Mutating a nanobody against arylamine N-acetyltransferase 1

The target, arylamine N-acetyltransferase 1 from Gallaecimonas: MLTKTQLQQYLDRLELDRPASLPQLHLAHLRHLPFENLDITFKRPIVLGHDPILGKLLNEQRGGFCYELNYGFYCLLRTLGFEVALIQARVFDGEGKPGPDFDHMLLKVEHAGQRWLADVGFGDSFQEPLALIEGEQREMGGRFLLSRQQEHWLMQRDDKAALLIDPRPRDLAEFTQMAAWHQGPSSHFTRKAICSMATASGRISLSDNQLLVTHQGERSTLAVRDEGHYRQLLAKHFQVQLPFADVAGWLAKWQ

The starting nanobody, numbered sequentially along the chain: QVQLQESGGGLVQAGGSLRLSCAVSGITISTNWMYWYRQAPGKQRELVAIIPKYVPPSYADSAKGRFTISRDNTKNTVYLQMDNLKPEDTAVYYCNAFKNGVEYWGQGTQVTVSS

The two are predicted to dock like this:
Amino acid sequence: MLTKTQLQQYLDRLELDRPASLPQLHLAHLRHLPFENLDITFKRPIVLGHDPILGKLLNEQRGGFCYELNYGFYCLLRTLGFEVALIQARVFDGEGKPGPDFDHMLLKVEHAGQRWLADVGFGDSFQEPLALIEGEQREMGGRFLLSRQQEHWLMQRDDKAALLIDPRPRDLAEFTQMAAWHQGPSSHFTRKAICSMATASGRISLSDNQLLVTHQGERSTLAVRDEGHYRQLLAKHFQVQLPFADVAGWLAKWQ
Amino acid sequence: QVQLQESGGGLVQAGGSLRLSCAVSGITISTNWMYWYRQAPGKQRELVAIIPKYVPPSYADSAKGRFTISRDNTKNTVYLQMDNLKPEDTAVYYCNAFKNGVEYWGQGTQVTVSS
Repeated sequence: MLTKTQLQQYLDRLELDRPASLPQLHLAHLRHLPFENLDITFKRPIVLGHDPILGKLLNEQRGGFCYELNYGFYCLLRTLGFEVALIQARVFDGEGKPGPDFDHMLLKVEHAGQRWLADVGFGDSFQEPLALIEGEQREMGGRFLLSRQQEHWLMQRDDKAALLIDPRPRDLAEFTQMAAWHQGPSSHFTRKAICSMATASGRISLSDNQLLVTHQGERSTLAVRDEGHYRQLLAKHFQVQLPFADVAGWLAKWQ
Repeated sequence: QVQLQESGGGLVQAGGSLRLSCAVSGITISTNWMYWYRQAPGKQRELVAIIPKYVPPSYADSAKGRFTISRDNTKNTVYLQMDNLKPEDTAVYYCNAFKNGVEYWGQGTQVTVSS
């Protein structure tokens, strides 16, 4: 549960007034709190806990990776009176093989007499809640096909397996081991600095020394010149500041 | 350009019925979440009914069993059928849509339920 102050801080970050619908909250979250792994990149450990996560999202004006973003959203939705659970999913790789349990966190929401999937932490995926029903649903993020797989749900996006979802409610602590793995040397998150966010016309991502912009289906890149430019782009496009990070040392690795 | 225009409000006796209409242009109602809200004098605006994409409609507790939201895709119009009206249903009723990051509201229609 959020305090009254935390709730107001959260809604301010989302640029929303009350009342706000579930689709409004979902899309606003994707457009105002970026996916970013910068703590991992700049060697600040990520601790999965109520206070560390909310302090980072609300007081430090940061984004986070999937566990942090979806836990924050879980707290917001619970405080607003939604019935919501943390759930886990396995993420499919480019060869159609699912990864491990707890690889991803998302939300199951009881709303409008129906169960919904919500996910503000995957990055580029569904932008409106998906009804947890079999069949195809279309929205701004693509075509999504949900099907039952025994006790799980398979989500396909544009005809490719994306998530294998276990709808059983989970506790935050159950994600700790996989979150630690994602901070370790075998994870791609330790090899690449990324900050990414949905926009009204597509997506904007700061990936190492490149700014990547998708605008109405067209992709472009802009090279990051130096540390000042990197910090300017973080502040301008993502409202993120990193006062203690060695950005110059990181950027030199890509020269 | 998206426009929402409510109609069908008025004065009605307790126990009576009204049907509100929301004529929509600029978006297709069959593929969007559509809502009815209301705001009584001196109170915050509150959700009354939702008709989401792909699933049946849902209602606030105060509206369950008495109100029915529906849509007519050929007229691109959303309805709120209100039965067994009570004085506490007195409010301005608003139609609402959310599309592509933008929220659209109608001007509202007054419903007054006398005892």

All structures and outcomes here are computed predictions, and none has been tested at the bench.

K53Y, in CDR2, was predicted to be unfavorable for binding. Lys53 had formed a salt bridge with the target's Glu128 and a hydrogen bond to the backbone of its Arg138. Tyrosine gave up the charge, but the mutant could not be placed reliably, so what the ring did instead was unclear. The starting design remained the running best.

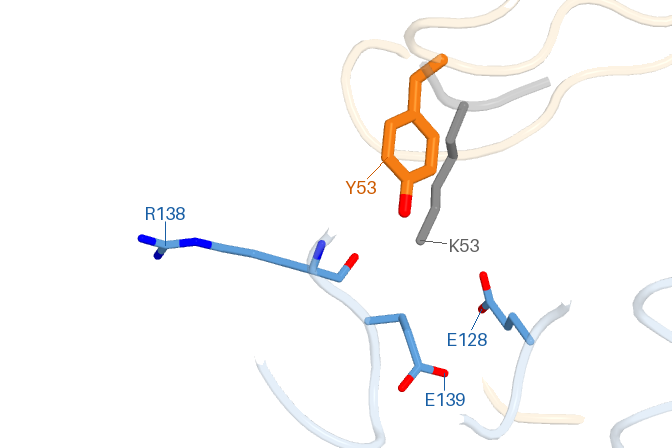
K53Y laid onto the earlier pose, with the old side chain in gray, the new one in orange, and target residues Glu128, Arg138 and Glu139 in blue. Each close-up shows one of several predicted models, with close polar atoms joined by dashes; the text goes by what most predictions agree on, which may be fewer bonds.

The thing to know about F98Y, in CDR3, is that it weakened the predicted interaction. Phe98 had rested against Pro23, Gln24 and Leu27 on a target helix. No trustworthy pose emerged for the mutant, though a hydroxyl would plausibly be costly to bury against that largely nonpolar patch. Phe98 stayed.

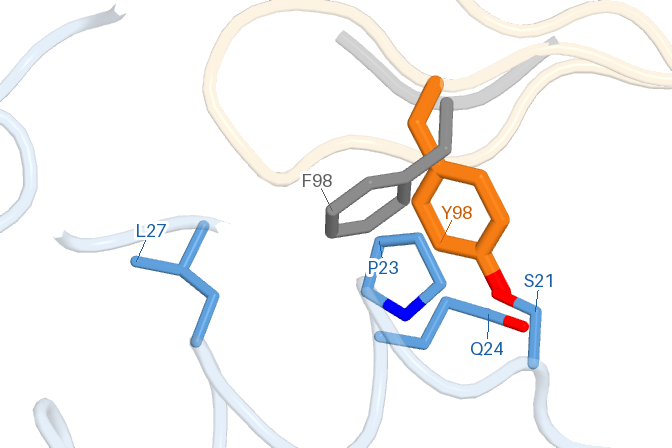
F98Y laid onto the earlier pose, with target residues Ser21, Pro23, Gln24 and Leu27.

For this binder, E103I in CDR3 helped predicted binding. Glu103 had only grazed the target's Gln24, whereas isoleucine packed against it, perhaps because an uncharged side chain sheds water more easily than a carboxylate. This mutant became the running best.

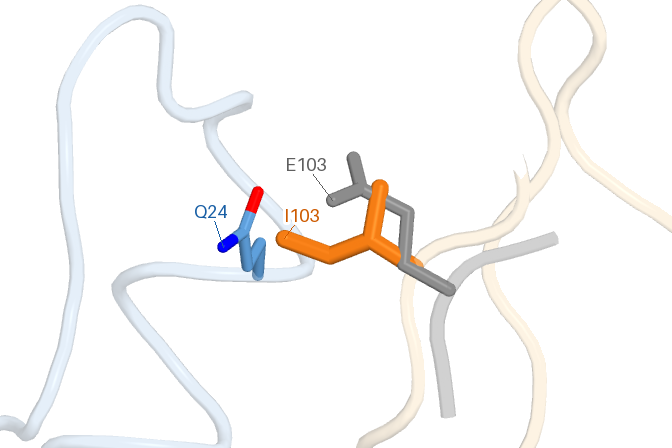
E103I beside target residue Gln24.

Y35N, in CDR1, came out unfavorable in the prediction. Tyr35 had leaned on the target's Ser21, and asparagine, probably too short to reach, made no lasting contact. The binder's Asn100 picked up packing against the target's Met140, but the mutation was dropped.

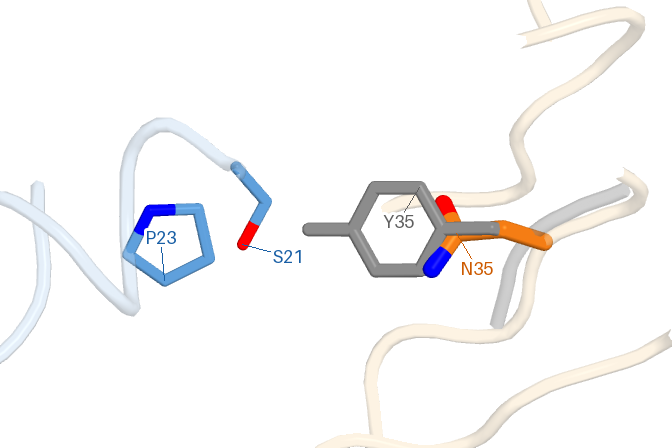
Y35N with target residues Ser21 and Pro23.

Y35F, at the same position, strengthened the modelled interaction. Phenylalanine kept the contact with the target's Ser21 and added one with Pro23. Read alongside the asparagine mutant, this suggested that the ring was the useful part and the hydroxyl dispensable. Y35F joined E103I in the running best.

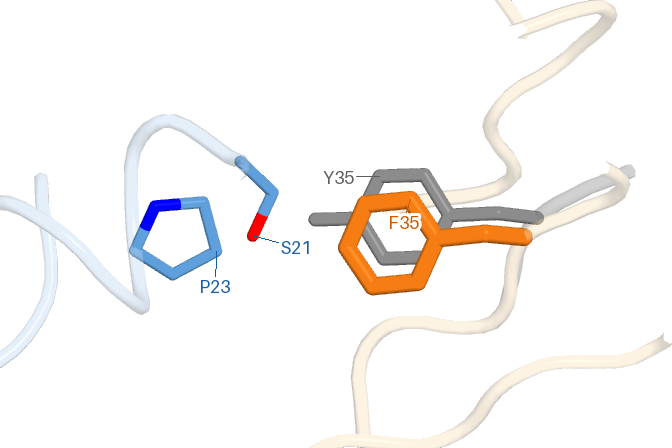
Y35F with target residues Ser21 and Pro23.

K53Y, tried again on this background, helped predicted binding greatly and was carried forward. Lysine's salt bridge to the target's Glu128 and its bond to the Arg138 backbone gave way to a tyrosine that hydrogen-bonded to Glu128 and lay against both Glu128 and Glu139.

The surrounding interface shifted too. The binder's Trp33 gained a hydrogen bond to the target's Glu128 and packing against Pro129, and its Ile50 met the target's Ala112. Binder residues Tyr37 and Pro52 left the target's Pro19 and Trp116, respectively, and the binder's Tyr54 lost its bond to the Arg138 backbone. Since the same mutation had hurt the starting design, its benefit apparently depended on Phe35, Ile103 or both.

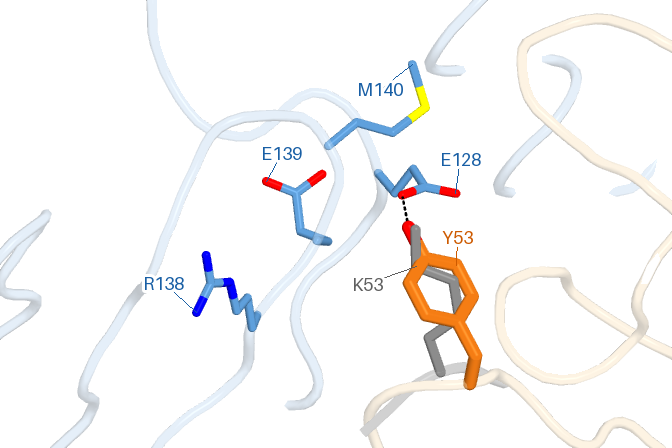
K53Y, with the old binder laid onto the new pose, beside target residues Glu128, Arg138, Glu139 and Met140.

I103F was computed to be strongly unfavorable. In the running best, Ile103 only brushed the target's Gln24, and the mutant had no dependable pose. The ring may have been too bulky, but so light a contact did not explain so large a loss. Ile103 was retained.

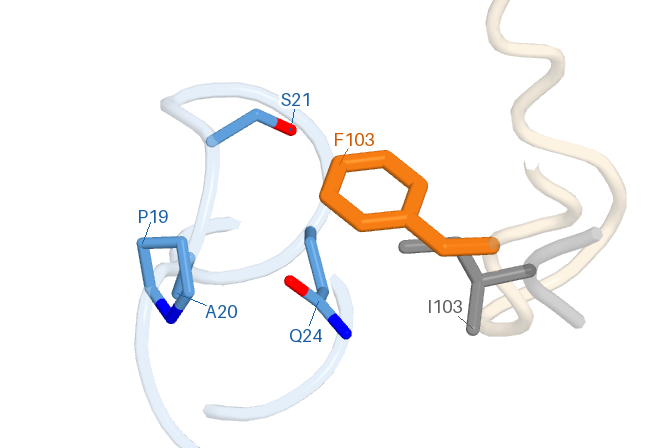
I103F with target residues Pro19, Ala20, Ser21 and Gln24.

F98I weakened the predicted interaction severely and was discarded. Isoleucine held on to the target's Gln24 but lost Pro23 and Leu27. Nearby, the backbone of the binder's Gly101 gained a hydrogen bond to Gln24, while its Asn100 lost hydrogen bonds to the target's Arg31 and packing against Met140. The flat phenyl ring probably both covered the helix and positioned the rest of CDR3.

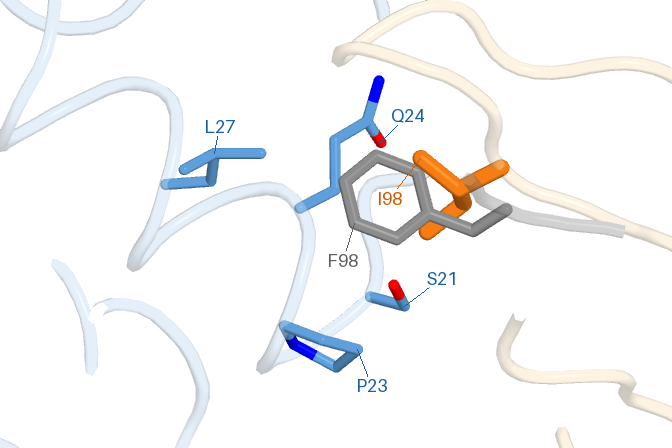
F98I with target residues Ser21, Pro23, Gln24 and Leu27.

For this binder, Y59K in CDR2 badly hindered predicted binding. Tyr59 had made backbone-to-backbone hydrogen bonds with Ala112 and Gly113 in a target loop; lysine lost them and lay against the target's Ile133. The binder's Pro52 regained the target's Trp116, but its Val55 left that residue and its Ser58 left Ala112. A side-chain swap that broke backbone bonds suggested that this stretch had moved relative to the target. Tyr59 stayed.

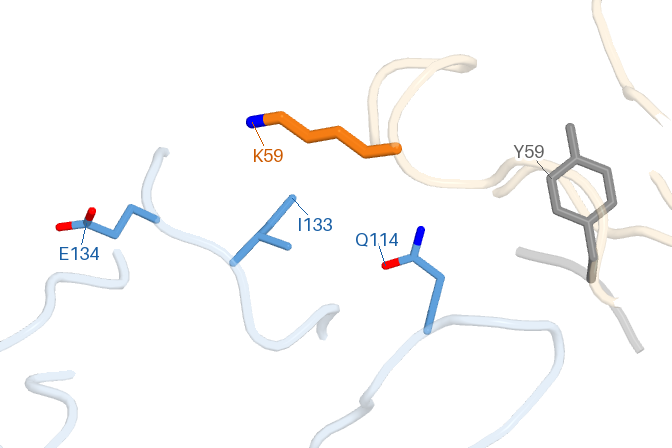
Y59K, with the old binder laid onto the new pose, beside target residues Gln114, Ile133 and Glu134.

Y53Q was highly unfavorable in the model. Where tyrosine had engaged the target's Glu128 and Glu139, glutamine scarcely reached Arg138, and binder residues Trp33, Ile50 and Tyr54 each lost packing. New contacts from the binder's Gln44, Pro52 and Val55 to the target's Arg18, Trp116 and Ile133, respectively, did not compensate. Glutamine can donate hydrogen bonds too, so tyrosine's advantage probably lay in its rigid reach and broad face. The running best was unchanged.

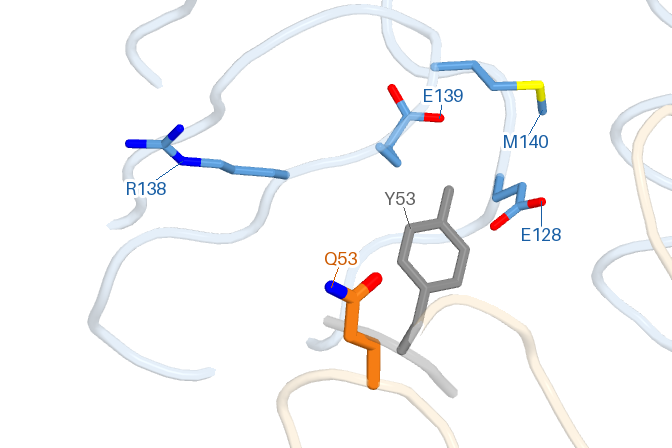
Y53Q with target residues Glu128, Arg138, Glu139 and Met140.

The thing to know about Y59H is that it left the predicted interaction about where it was. Histidine preserved the backbone pairing with the target's Ala112 and Gly113, suggesting that another aromatic ring could support the same geometry. The binder's Ser58 gained a hydrogen bond to the Ala112 backbone, while its Trp33 and Asn100 lost the target's Pro129 and Met140, respectively. With no net gain, tyrosine was kept.

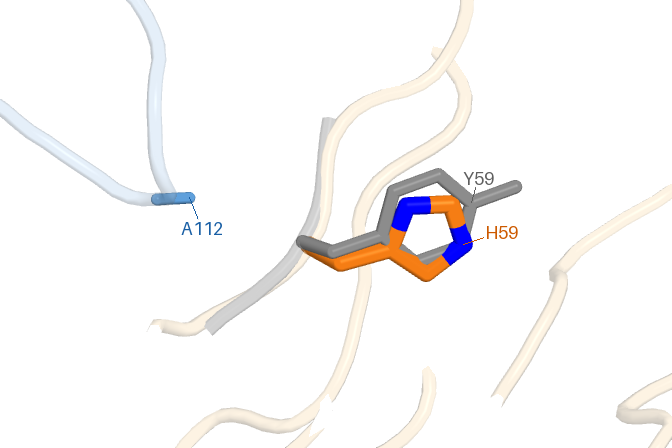
Y59H beside target residue Ala112.

For this binder, Y54F in CDR2 hindered computed binding greatly. Tyr54 had nestled among the target's Glu128, Gln137, Arg138 and Glu139 and hydrogen-bonded to the Pro129 backbone. Phenylalanine lost that bond and touched only Gln137 and Glu139. Here, unlike at position 35, the hydroxyl seemed to anchor the ring. Tyr54 stayed.

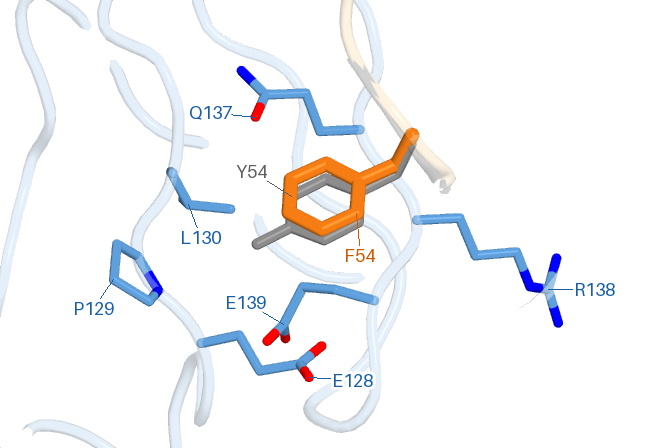
Y54F with target residues Glu128, Pro129, Leu130, Gln137, Arg138 and Glu139.

F98W was predicted to be very unfavorable. Phenylalanine had fitted against the target's Pro23, Gln24 and Leu27, while the tryptophan mutant could not be positioned with any certainty. With tyrosine and isoleucine also worse, the site appeared selective for phenylalanine's size and shape, and Phe98 remained.

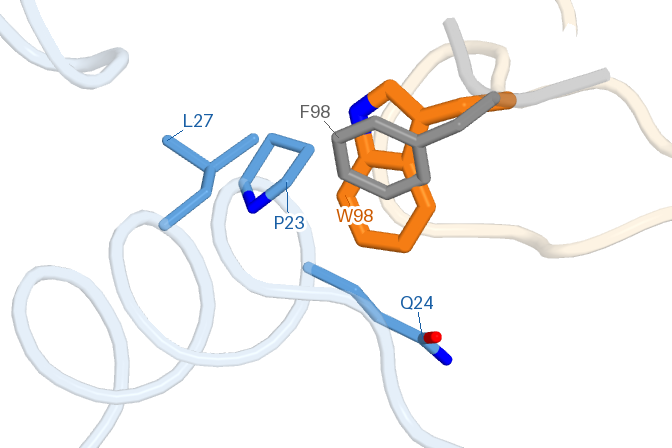
F98W laid onto the earlier pose, with target residues Pro23, Gln24 and Leu27.

Y59S weakened the modelled interaction and was not kept. The backbone pairing with the target's Ala112 and Gly113 dwindled to a glancing contact with Ala112, and the binder's Ser58 lost its packing there. Like the lysine and histidine results, this fitted the idea that a ring at position 59 helped hold the backbone in register.

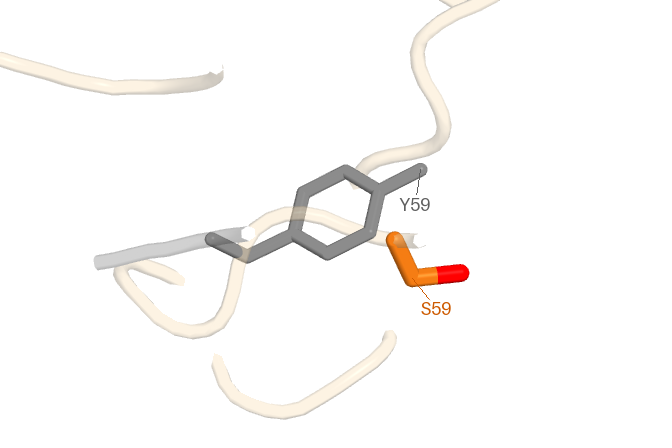
Y59S, with the old binder laid onto the new pose and no target residue near enough to draw.

K99R, in CDR3, helped predicted binding and entered the running best. Neither lysine nor arginine made persistent contact with the target, so the contacts did not explain the gain.

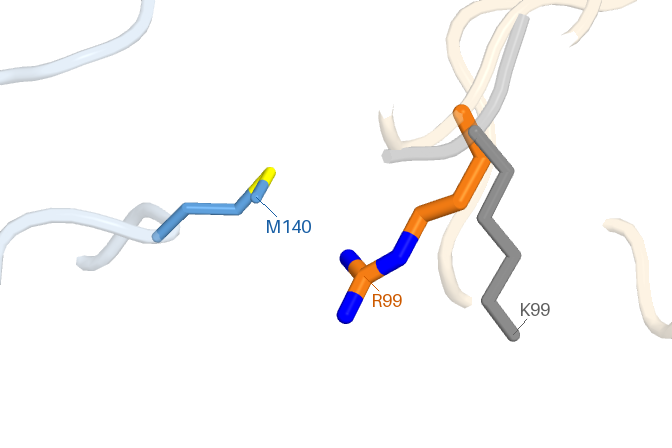
K99R with target residue Met140.

The best design overall carried Y35F, K53Y, K99R and E103I. It was predicted to bind far better than the start, with a confidently modelled interface.

Its sequence: QVQLQESGGGLVQAGGSLRLSCAVSGITISTNWMFWYRQAPGKQRELVAIIPYYVPPSYADSAKGRFTISRDNTKNTVYLQMDNLKPEDTAVYYCNAFRNGVIYWGQGTQVTVSS

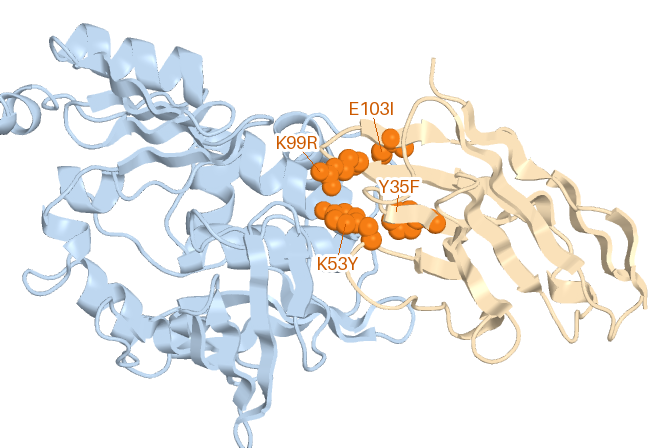
The whole final complex, with the target in pale blue, the binder in pale orange and the side chains that differ from the start as orange spheres.

Against this target, the predictions favored aromatic residues matched to their surroundings. Plain phenyl rings at binder positions 35 and 98 suited the patch formed by the target's Ser21, Pro23, Gln24 and Leu27. The more polar surface around its Glu128, Gln137 and Glu139 preferred tyrosines at 53 and 54, which could both pack and hydrogen-bond, although Tyr53 paid off only after Phe35 and Ile103 were in place. Tyrosine or histidine at 59 preserved backbone pairing with the target's Ala112 and Gly113. Isoleucine was preferred at 103, as was arginine at 99 for reasons that remained unclear. The binder's Trp33 and Val55 against the target's Trp116, and its Asn100 against Arg31 and Met140, also carried the interface but were never varied.

The predictions argued against replacing the rings at 35, 53, 59 or 98 with nonaromatic side chains, enlarging 98 or 103, adding a hydroxyl at 98, or removing the one at 54.